The site on this YlxP-like protein from Bacillales poses a mixed chemical problem: exposed aromatic and aliphatic side chains sit among charges, amides and free backbone groups, spread over strands and loops. A binder has to cover the greasy parts while compensating any polar group that it cuts off from water.

The target sequence is: MIGAVHCECLIYQAQSLKEKRAVLKSITARLKQKLNVSAAEMDYQNLWQRTAISVVTINQEKSIVEKELQAALDMIDQMPEIERTVTEYEWL

The starting binder, a nanobody, is: DVQLVESGGGLVQPGGSLRLSCAASGFTISDYAVGWFRQAPGKEREFIGGIKAKKGSTYYAVSVKGRFTISRDNSKNTLYLQMNSLRPEDTAVYYCAAIDPYRRSSDGNDFYWGQGTLVTVSS

Structure prediction before any mutation:
Amino acid sequence: MIGAVHCECLIYQAQSLKEKRAVLKSITARLKQKLNVSAAEMDYQNLWQRTAISVVTINQEKSIVEKELQAALDMIDQMPEIERTVTEYEWL
Amino acid sequence: DVQLVESGGGLVQPGGSLRLSCAASGFTISDYAVGWFRQAPGKEREFIGGIKAKKGSTYYAVSVKGRFTISRDNSKNTLYLQMNSLRPEDTAVYYCAAIDPYRRSSDGNDFYWGQGTLVTVSS
């Protein structure tokens, strides 16, 4: 089972692409370090306070995929400078 | 039209307190992420703190944490900044800002900005 979660996020304090990219680098690195996932910015690369992050994982059991993706969302939600808005799951 | 109007700026002595208001119109303040920035003469505008759109929790820059409090009154559609223990380094033009969690621009900045209110901390 391959599962992904696609989220749009706000990054409140960013007033430049450089500041946004630093936040994105931090969260995607932490996701990949702590979880069995791949993560990347998939849209809004030219906006300063918005991003679209996708997280993908694979496991034999769907319930394990769901748990890993939820853990990724929880990690994003713990960052004080980020607010997750739109969230959509995808099963492949 | 989205509009933000700050008020309450002025001269205050070091150690004093001041409360800024930001009246919002053209949108419901509880539906947006809202916050405060400031810009001292010759410096880049810096983030002070804000209130998240969905969760409603607050977030503060390290430089003001413990001294400044952000709140909103949804019935008055108004954002507040309570500033305590003011220092000369807090002298700046203070701006409120809002961002629609769902509408986006084509590039760059997504904030709606107020015109600013001047706070001077001096003896």

Numbering runs sequentially along each chain, not by an antibody scheme. All structures and binding outcomes here are computed predictions, and none has been measured. Each step makes one mutation in the baseline, meaning the best design so far.

The first step is R104Y in CDR3, where the arginine lies against target Y44, L47 and R50. Predicted affinity increases, and R104Y joins the baseline. The tyrosine touches the same residues, so the gain probably comes from covering them with a ring while removing a positive charge beside the target's R50.

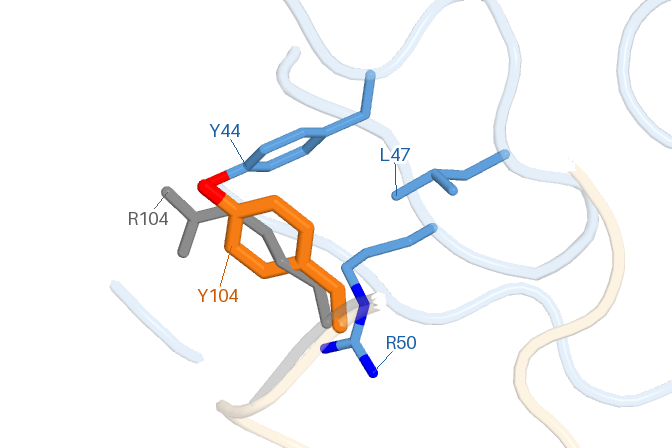
R104Y by target Y44, L47 and R50, with the old side chain gray, the new one orange and target residues blue. Only one of the repeated predictions is pictured each time, with dashes for its possible hydrogen bonds; the text counts only contacts that most of the models share.

D110F replaces a CDR3 aspartate that forms a salt bridge with target R50 and a backbone hydrogen bond to target Q49. Compared with the baseline, it produces far looser predicted binding. No reliable bound arrangement emerges, plausibly because phenylalanine adds bulk and cannot pair with the arginine's charge.

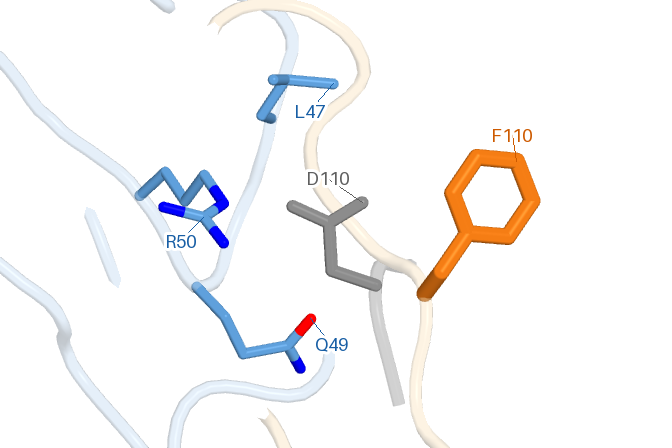
D110F beside target L47, Q49 and R50.

D110N swaps that same salt-bridging aspartate for its neutral amide. This binder is predicted to be a far weaker hit than the baseline. The asparagine keeps the backbone bond to target Q49, but the salt bridge goes, and other contacts shift, including loss of the binder's D100 backbone bond to target R50. Since the size hardly changes, the charge looks like the essential feature.

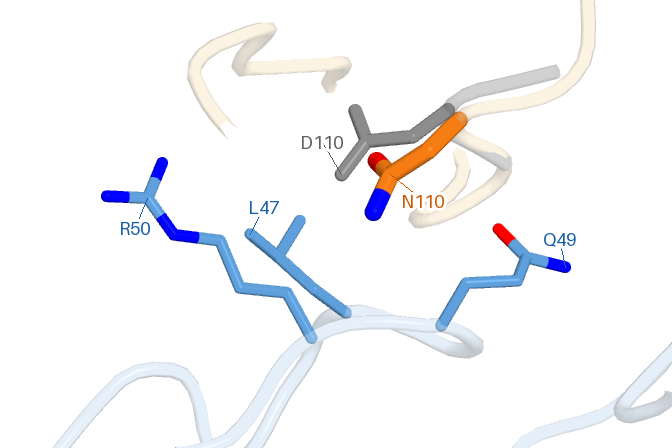
D110N beside target L47, Q49 and R50.

In CDR2, K55N changes a lysine whose backbone hydrogen bonds to target E83. Predicted affinity is maintained, and the baseline keeps its lysine. The asparagine only grazes E83, which suggests that this particular contact contributes little.

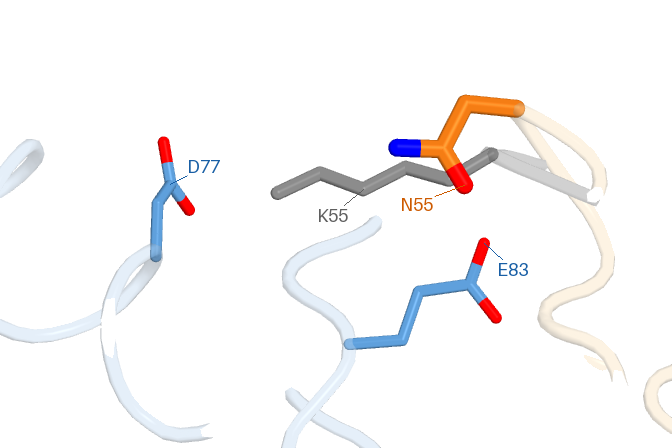
K55N near target D77 and E83.

S106F puts a large ring on a CDR3 position where serine just brushes target L47. Modelled binding is looser than the baseline's. The new residue makes a backbone hydrogen bond to target N46, so the contacts do not explain the decline.

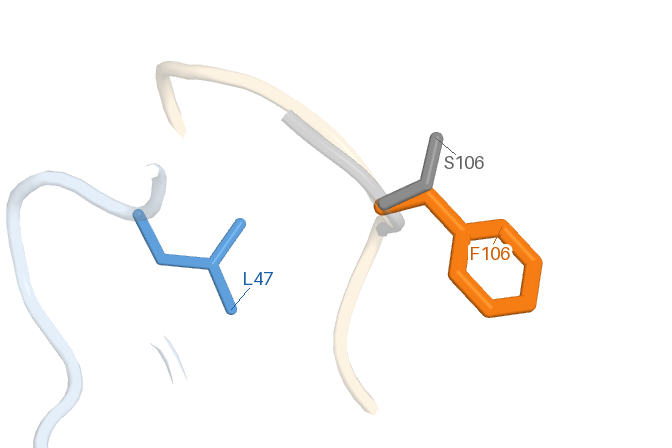
S106F near target L47.

P101D replaces a CDR3 proline whose backbone hydrogen bonds to target R50. The variant comes out as a much weaker predicted hit, with no dependable placement on the target. Proline may hold the loop in a useful shape, and an acid here may also pay for leaving water without reaching the arginine's charge.

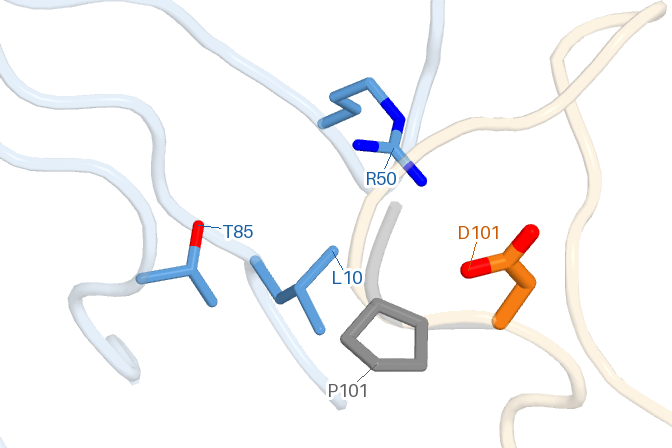
P101D with target L10, R50 and T85.

P101I tries a branched hydrophobic residue in place of that proline. Predicted affinity decreases, though less severely than with aspartate. The isoleucine keeps the backbone bond to target R50 and adds contact with target T85. Both replacements fit the idea that proline's restraint on the loop is worth more than extra contact.

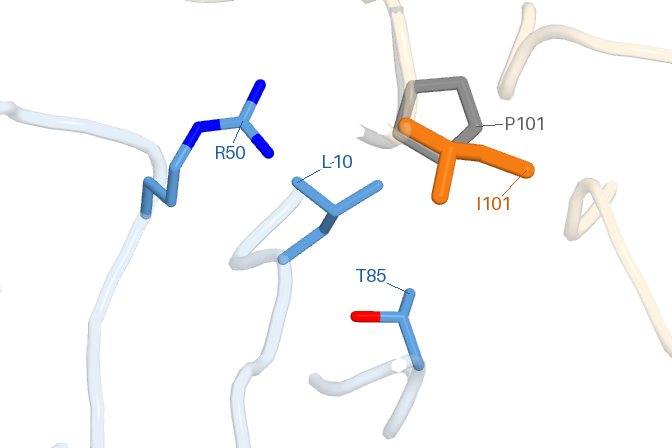
P101I with target L10, R50 and T85.

Y104D exchanges the tyrosine resting on target Y44, L47 and R50 for a short acid. Computed binding loosens relative to the baseline. The aspartate still touches L47 and R50 but no longer reaches Y44. With tyrosine ahead of both arginine and aspartate, this patch seems to reward aromatic coverage more than charge of either sign.

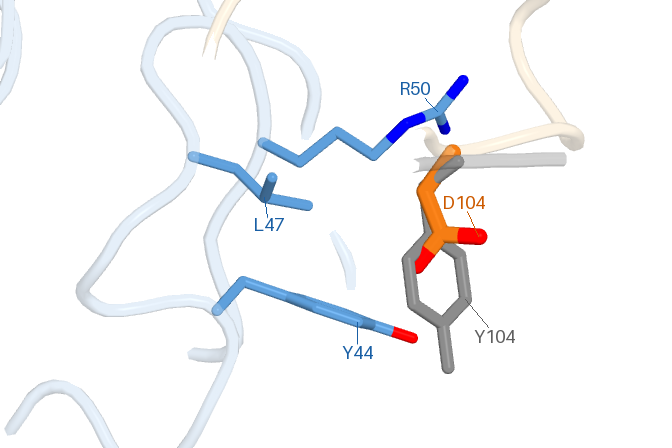
Y104D by target Y44, L47 and R50.

Next door, S105Y enlarges a serine that has only glancing contact with target L47. The prediction is a comparable hit, and the mutation is not kept. The tyrosine finds no lasting partner, so it probably faces solvent. Elsewhere, binder D107 gains contact with target N46, while binder N109 loses its hydrogen bond to target Q49.

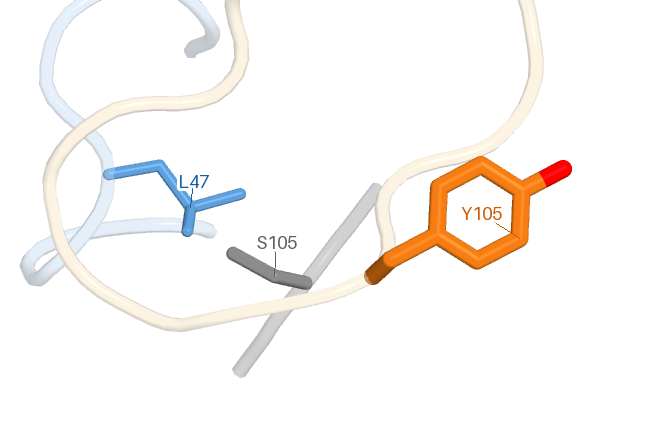
S105Y near target L47.

Y59W widens a CDR2 ring that sits against target P80. Predicted affinity stays about level, so the baseline is unchanged. Tryptophan reaches target Y12 and E81 as well as P80, a reminder that touching more residues need not improve a design.

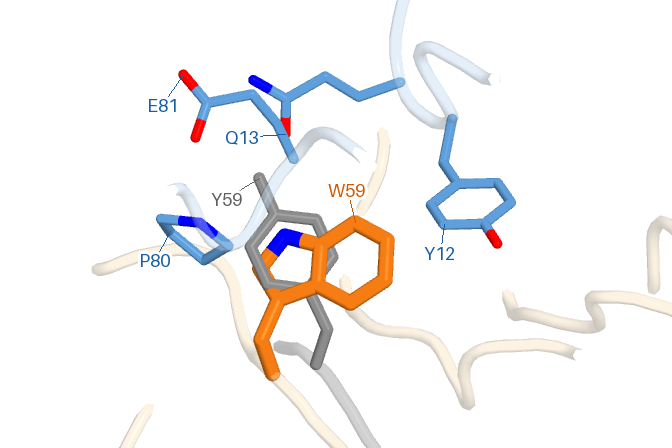
Y59W among target Y12, Q13, P80 and E81.

G108F adds a side chain to a CDR3 glycine that hydrogen bonds, backbone to backbone, with target N46 and W48. It produces looser predicted binding. The phenylalanine leans on W48 and keeps that bond, but the N46 bond is lost, as is the bond from binder K54 to the target's T85 backbone. Glycine likely allows a close approach that the ring disturbs.

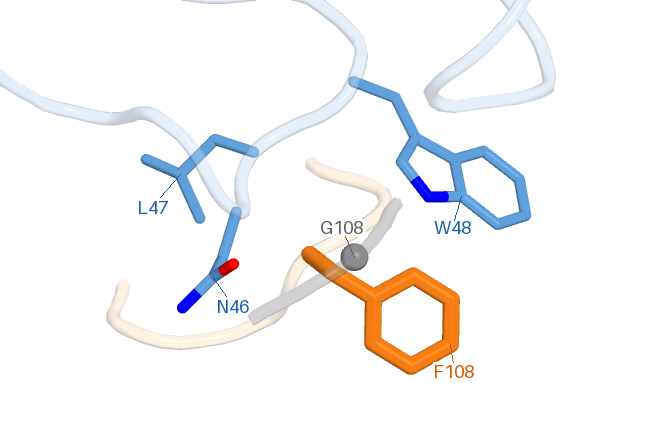
G108F beside target N46, L47 and W48.

N109L changes a CDR3 asparagine that rests against target W48 and hydrogen bonds to target Q49. This binder is a far weaker hit in the prediction, and it settles into no convincing complex. Leucine is similar in size, which points to the loss of the polar amide as the likely cause.

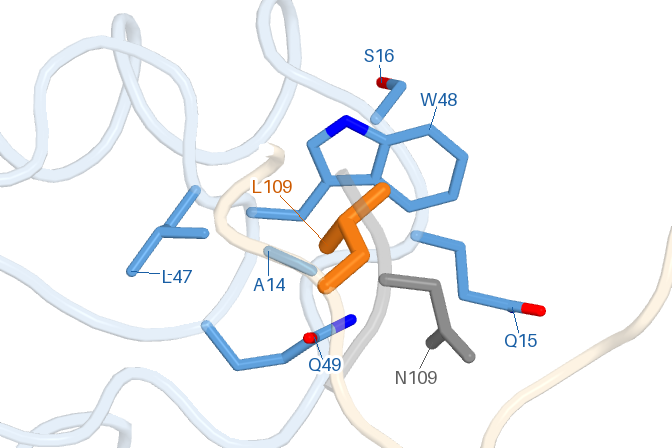
N109L laid onto the earlier design's pose, with target residues including Q15, W48 and Q49.

I99N puts an amide where a CDR3 isoleucine contacts target L10, Y12 and Q49. Predicted affinity falls sharply. The bound geometry becomes uncertain, and a reasonable inference is that the target's L10 and Y12 need a nonpolar partner here.

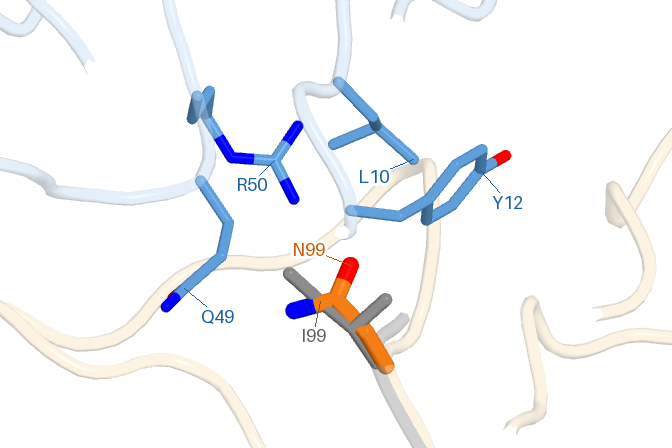
I99N among target L10, Y12, Q49 and R50.

F111T shrinks a CDR3 phenylalanine that lies against target Y12 and Q49. Modelled binding is looser than the baseline's. Threonine hydrogen bonds to Q49 but gives up Y12, and the binder's K52 and K54 lose contacts too. The new bond apparently cannot make up for the lost hydrophobic packing.

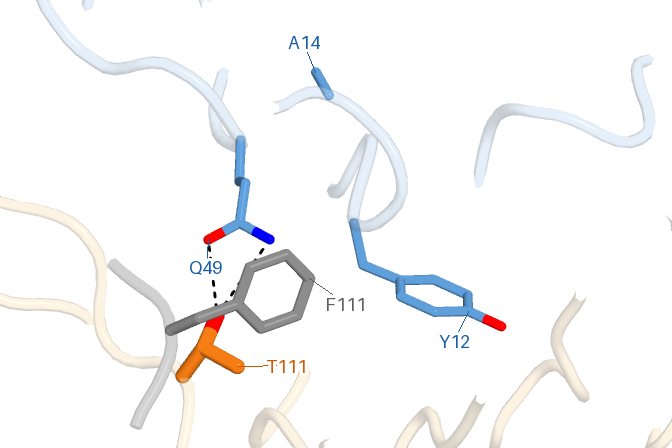
F111T by target Y12, A14 and Q49.

N109I returns to the asparagine that touches target W48 and Q49, this time with a side chain branched near the backbone. It is predicted to be a much weaker hit. No trustworthy complex results, consistent with a need for polarity, although the branching could also strain the loop.

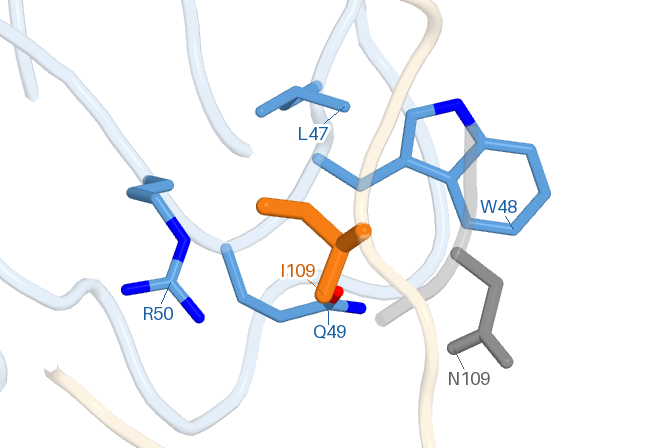
N109I laid onto the earlier design's pose, with target L47, W48, Q49 and R50.

N109M offers the same target pair, W48 and Q49, a flexible, unbranched side chain. Expected affinity drops steeply, again without a well-defined complex. Leucine, isoleucine and methionine all fare badly, so branching alone is an unlikely explanation. The asparagine's small, polar character probably matters beyond its bond to target Q49, which the S105Y variant loses without evident cost.

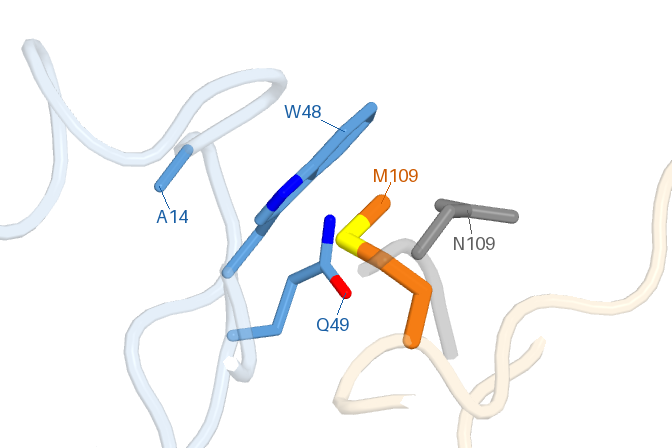
N109M laid onto the earlier design's pose, with target A14, W48 and Q49.

F111L replaces the ring against target Y12 and Q49 with a smaller aliphatic group. It produces tighter predicted binding and is carried forward. Leucine keeps both contacts, and the binder's framework F37 now touches target Q13. Unlike threonine, leucine preserves the hydrophobic contact, and its smaller bulk may let the framework settle closer.

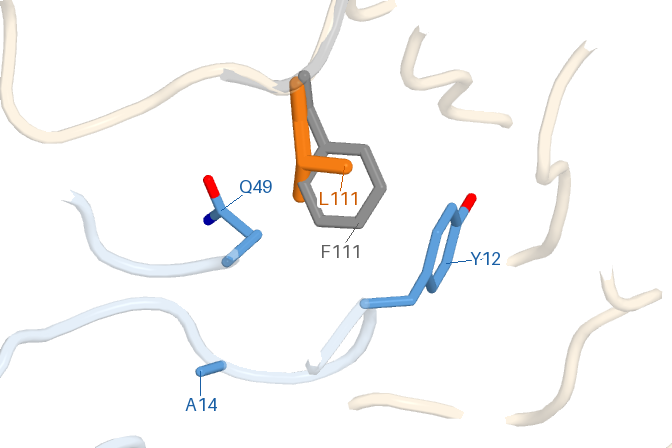
F111L by target Y12, A14 and Q49.

I99L moves the branch point of a side chain that, in this baseline, touches target L10, Y12, Q49 and R50. The result is a stronger predicted hit and becomes the baseline. Leucine keeps L10, Y12 and Q49 and lets go of R50. It may fit the nonpolar patch more comfortably, though the contacts alone do not establish why.

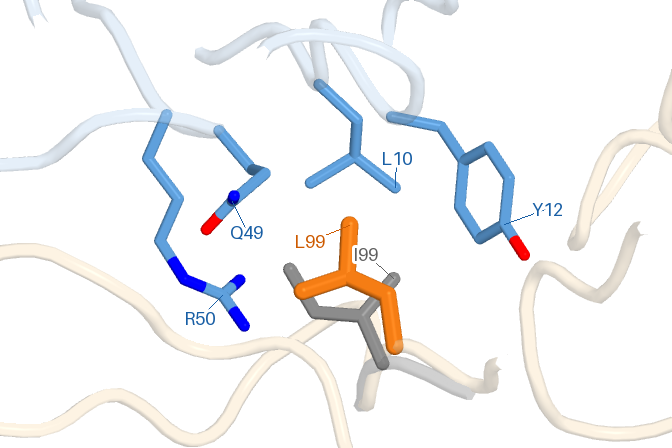
I99L among target L10, Y12, Q49 and R50.

L111D puts a carboxylate in place of the leucine against target Y12 and Q49. Predicted affinity decreases greatly, and the binder cannot be placed with confidence. Burying a charge beside the target's tyrosine is probably costly, in line with leucine and phenylalanine both outperforming threonine here.

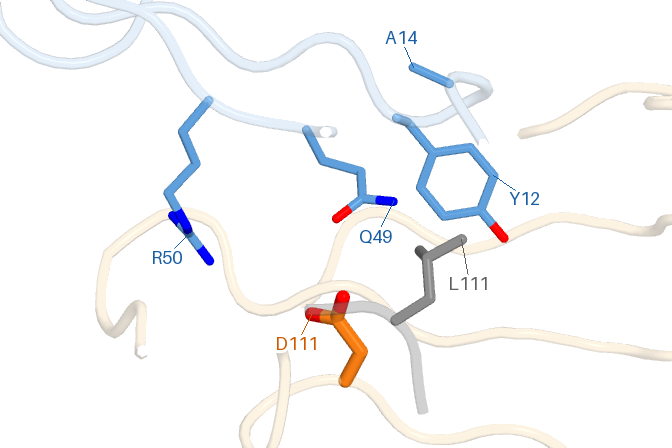
L111D laid onto the earlier design's pose, with target Y12, A14, Q49 and R50.

The best design overall carries R104Y, F111L and I99L, all in CDR3. It is predicted to bind far better than the start, and its interface is modelled with confidence.

Its sequence is: DVQLVESGGGLVQPGGSLRLSCAASGFTISDYAVGWFRQAPGKEREFIGGIKAKKGSTYYAVSVKGRFTISRDNSKNTLYLQMNSLRPEDTAVYYCAALDPYRYSSDGNDLYWGQGTLVTVSS

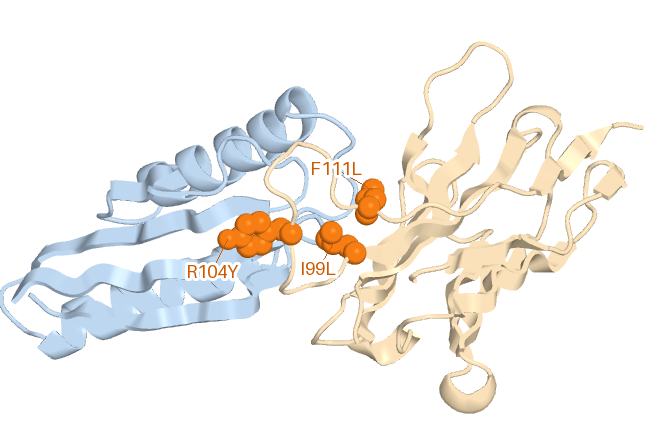
The whole final complex, with the target pale blue, the binder pale orange and side chains that differ from the start as orange spheres.

For this target, the predictions favor a CDR3 that covers the hydrophobic patches while keeping its polar anchors. On the binder, that means leucine at 99 and 111 around target Y12, tyrosine at 104 over target Y44, L47 and R50, aspartate at 110 to pair with target R50, and asparagine at 109 against target W48 and Q49. They also favor keeping binder P101 and G108, which probably shape the loop for its backbone hydrogen bonds. Around this core, binder residues 52 to 54 engage the region of target E83, and framework F37, R45 and F47 meet the target's Y12 to Q15 loop, although no step tests those positions.

The predictions argue against neutralizing binder position 110, making 109 hydrophobic, putting small polar or acidic residues at 99, 104 or 111, and adding a bulky ring at 106 or 108. Binder positions 55, 59 and 105 tolerate the mutations tried but show no predicted gain from them.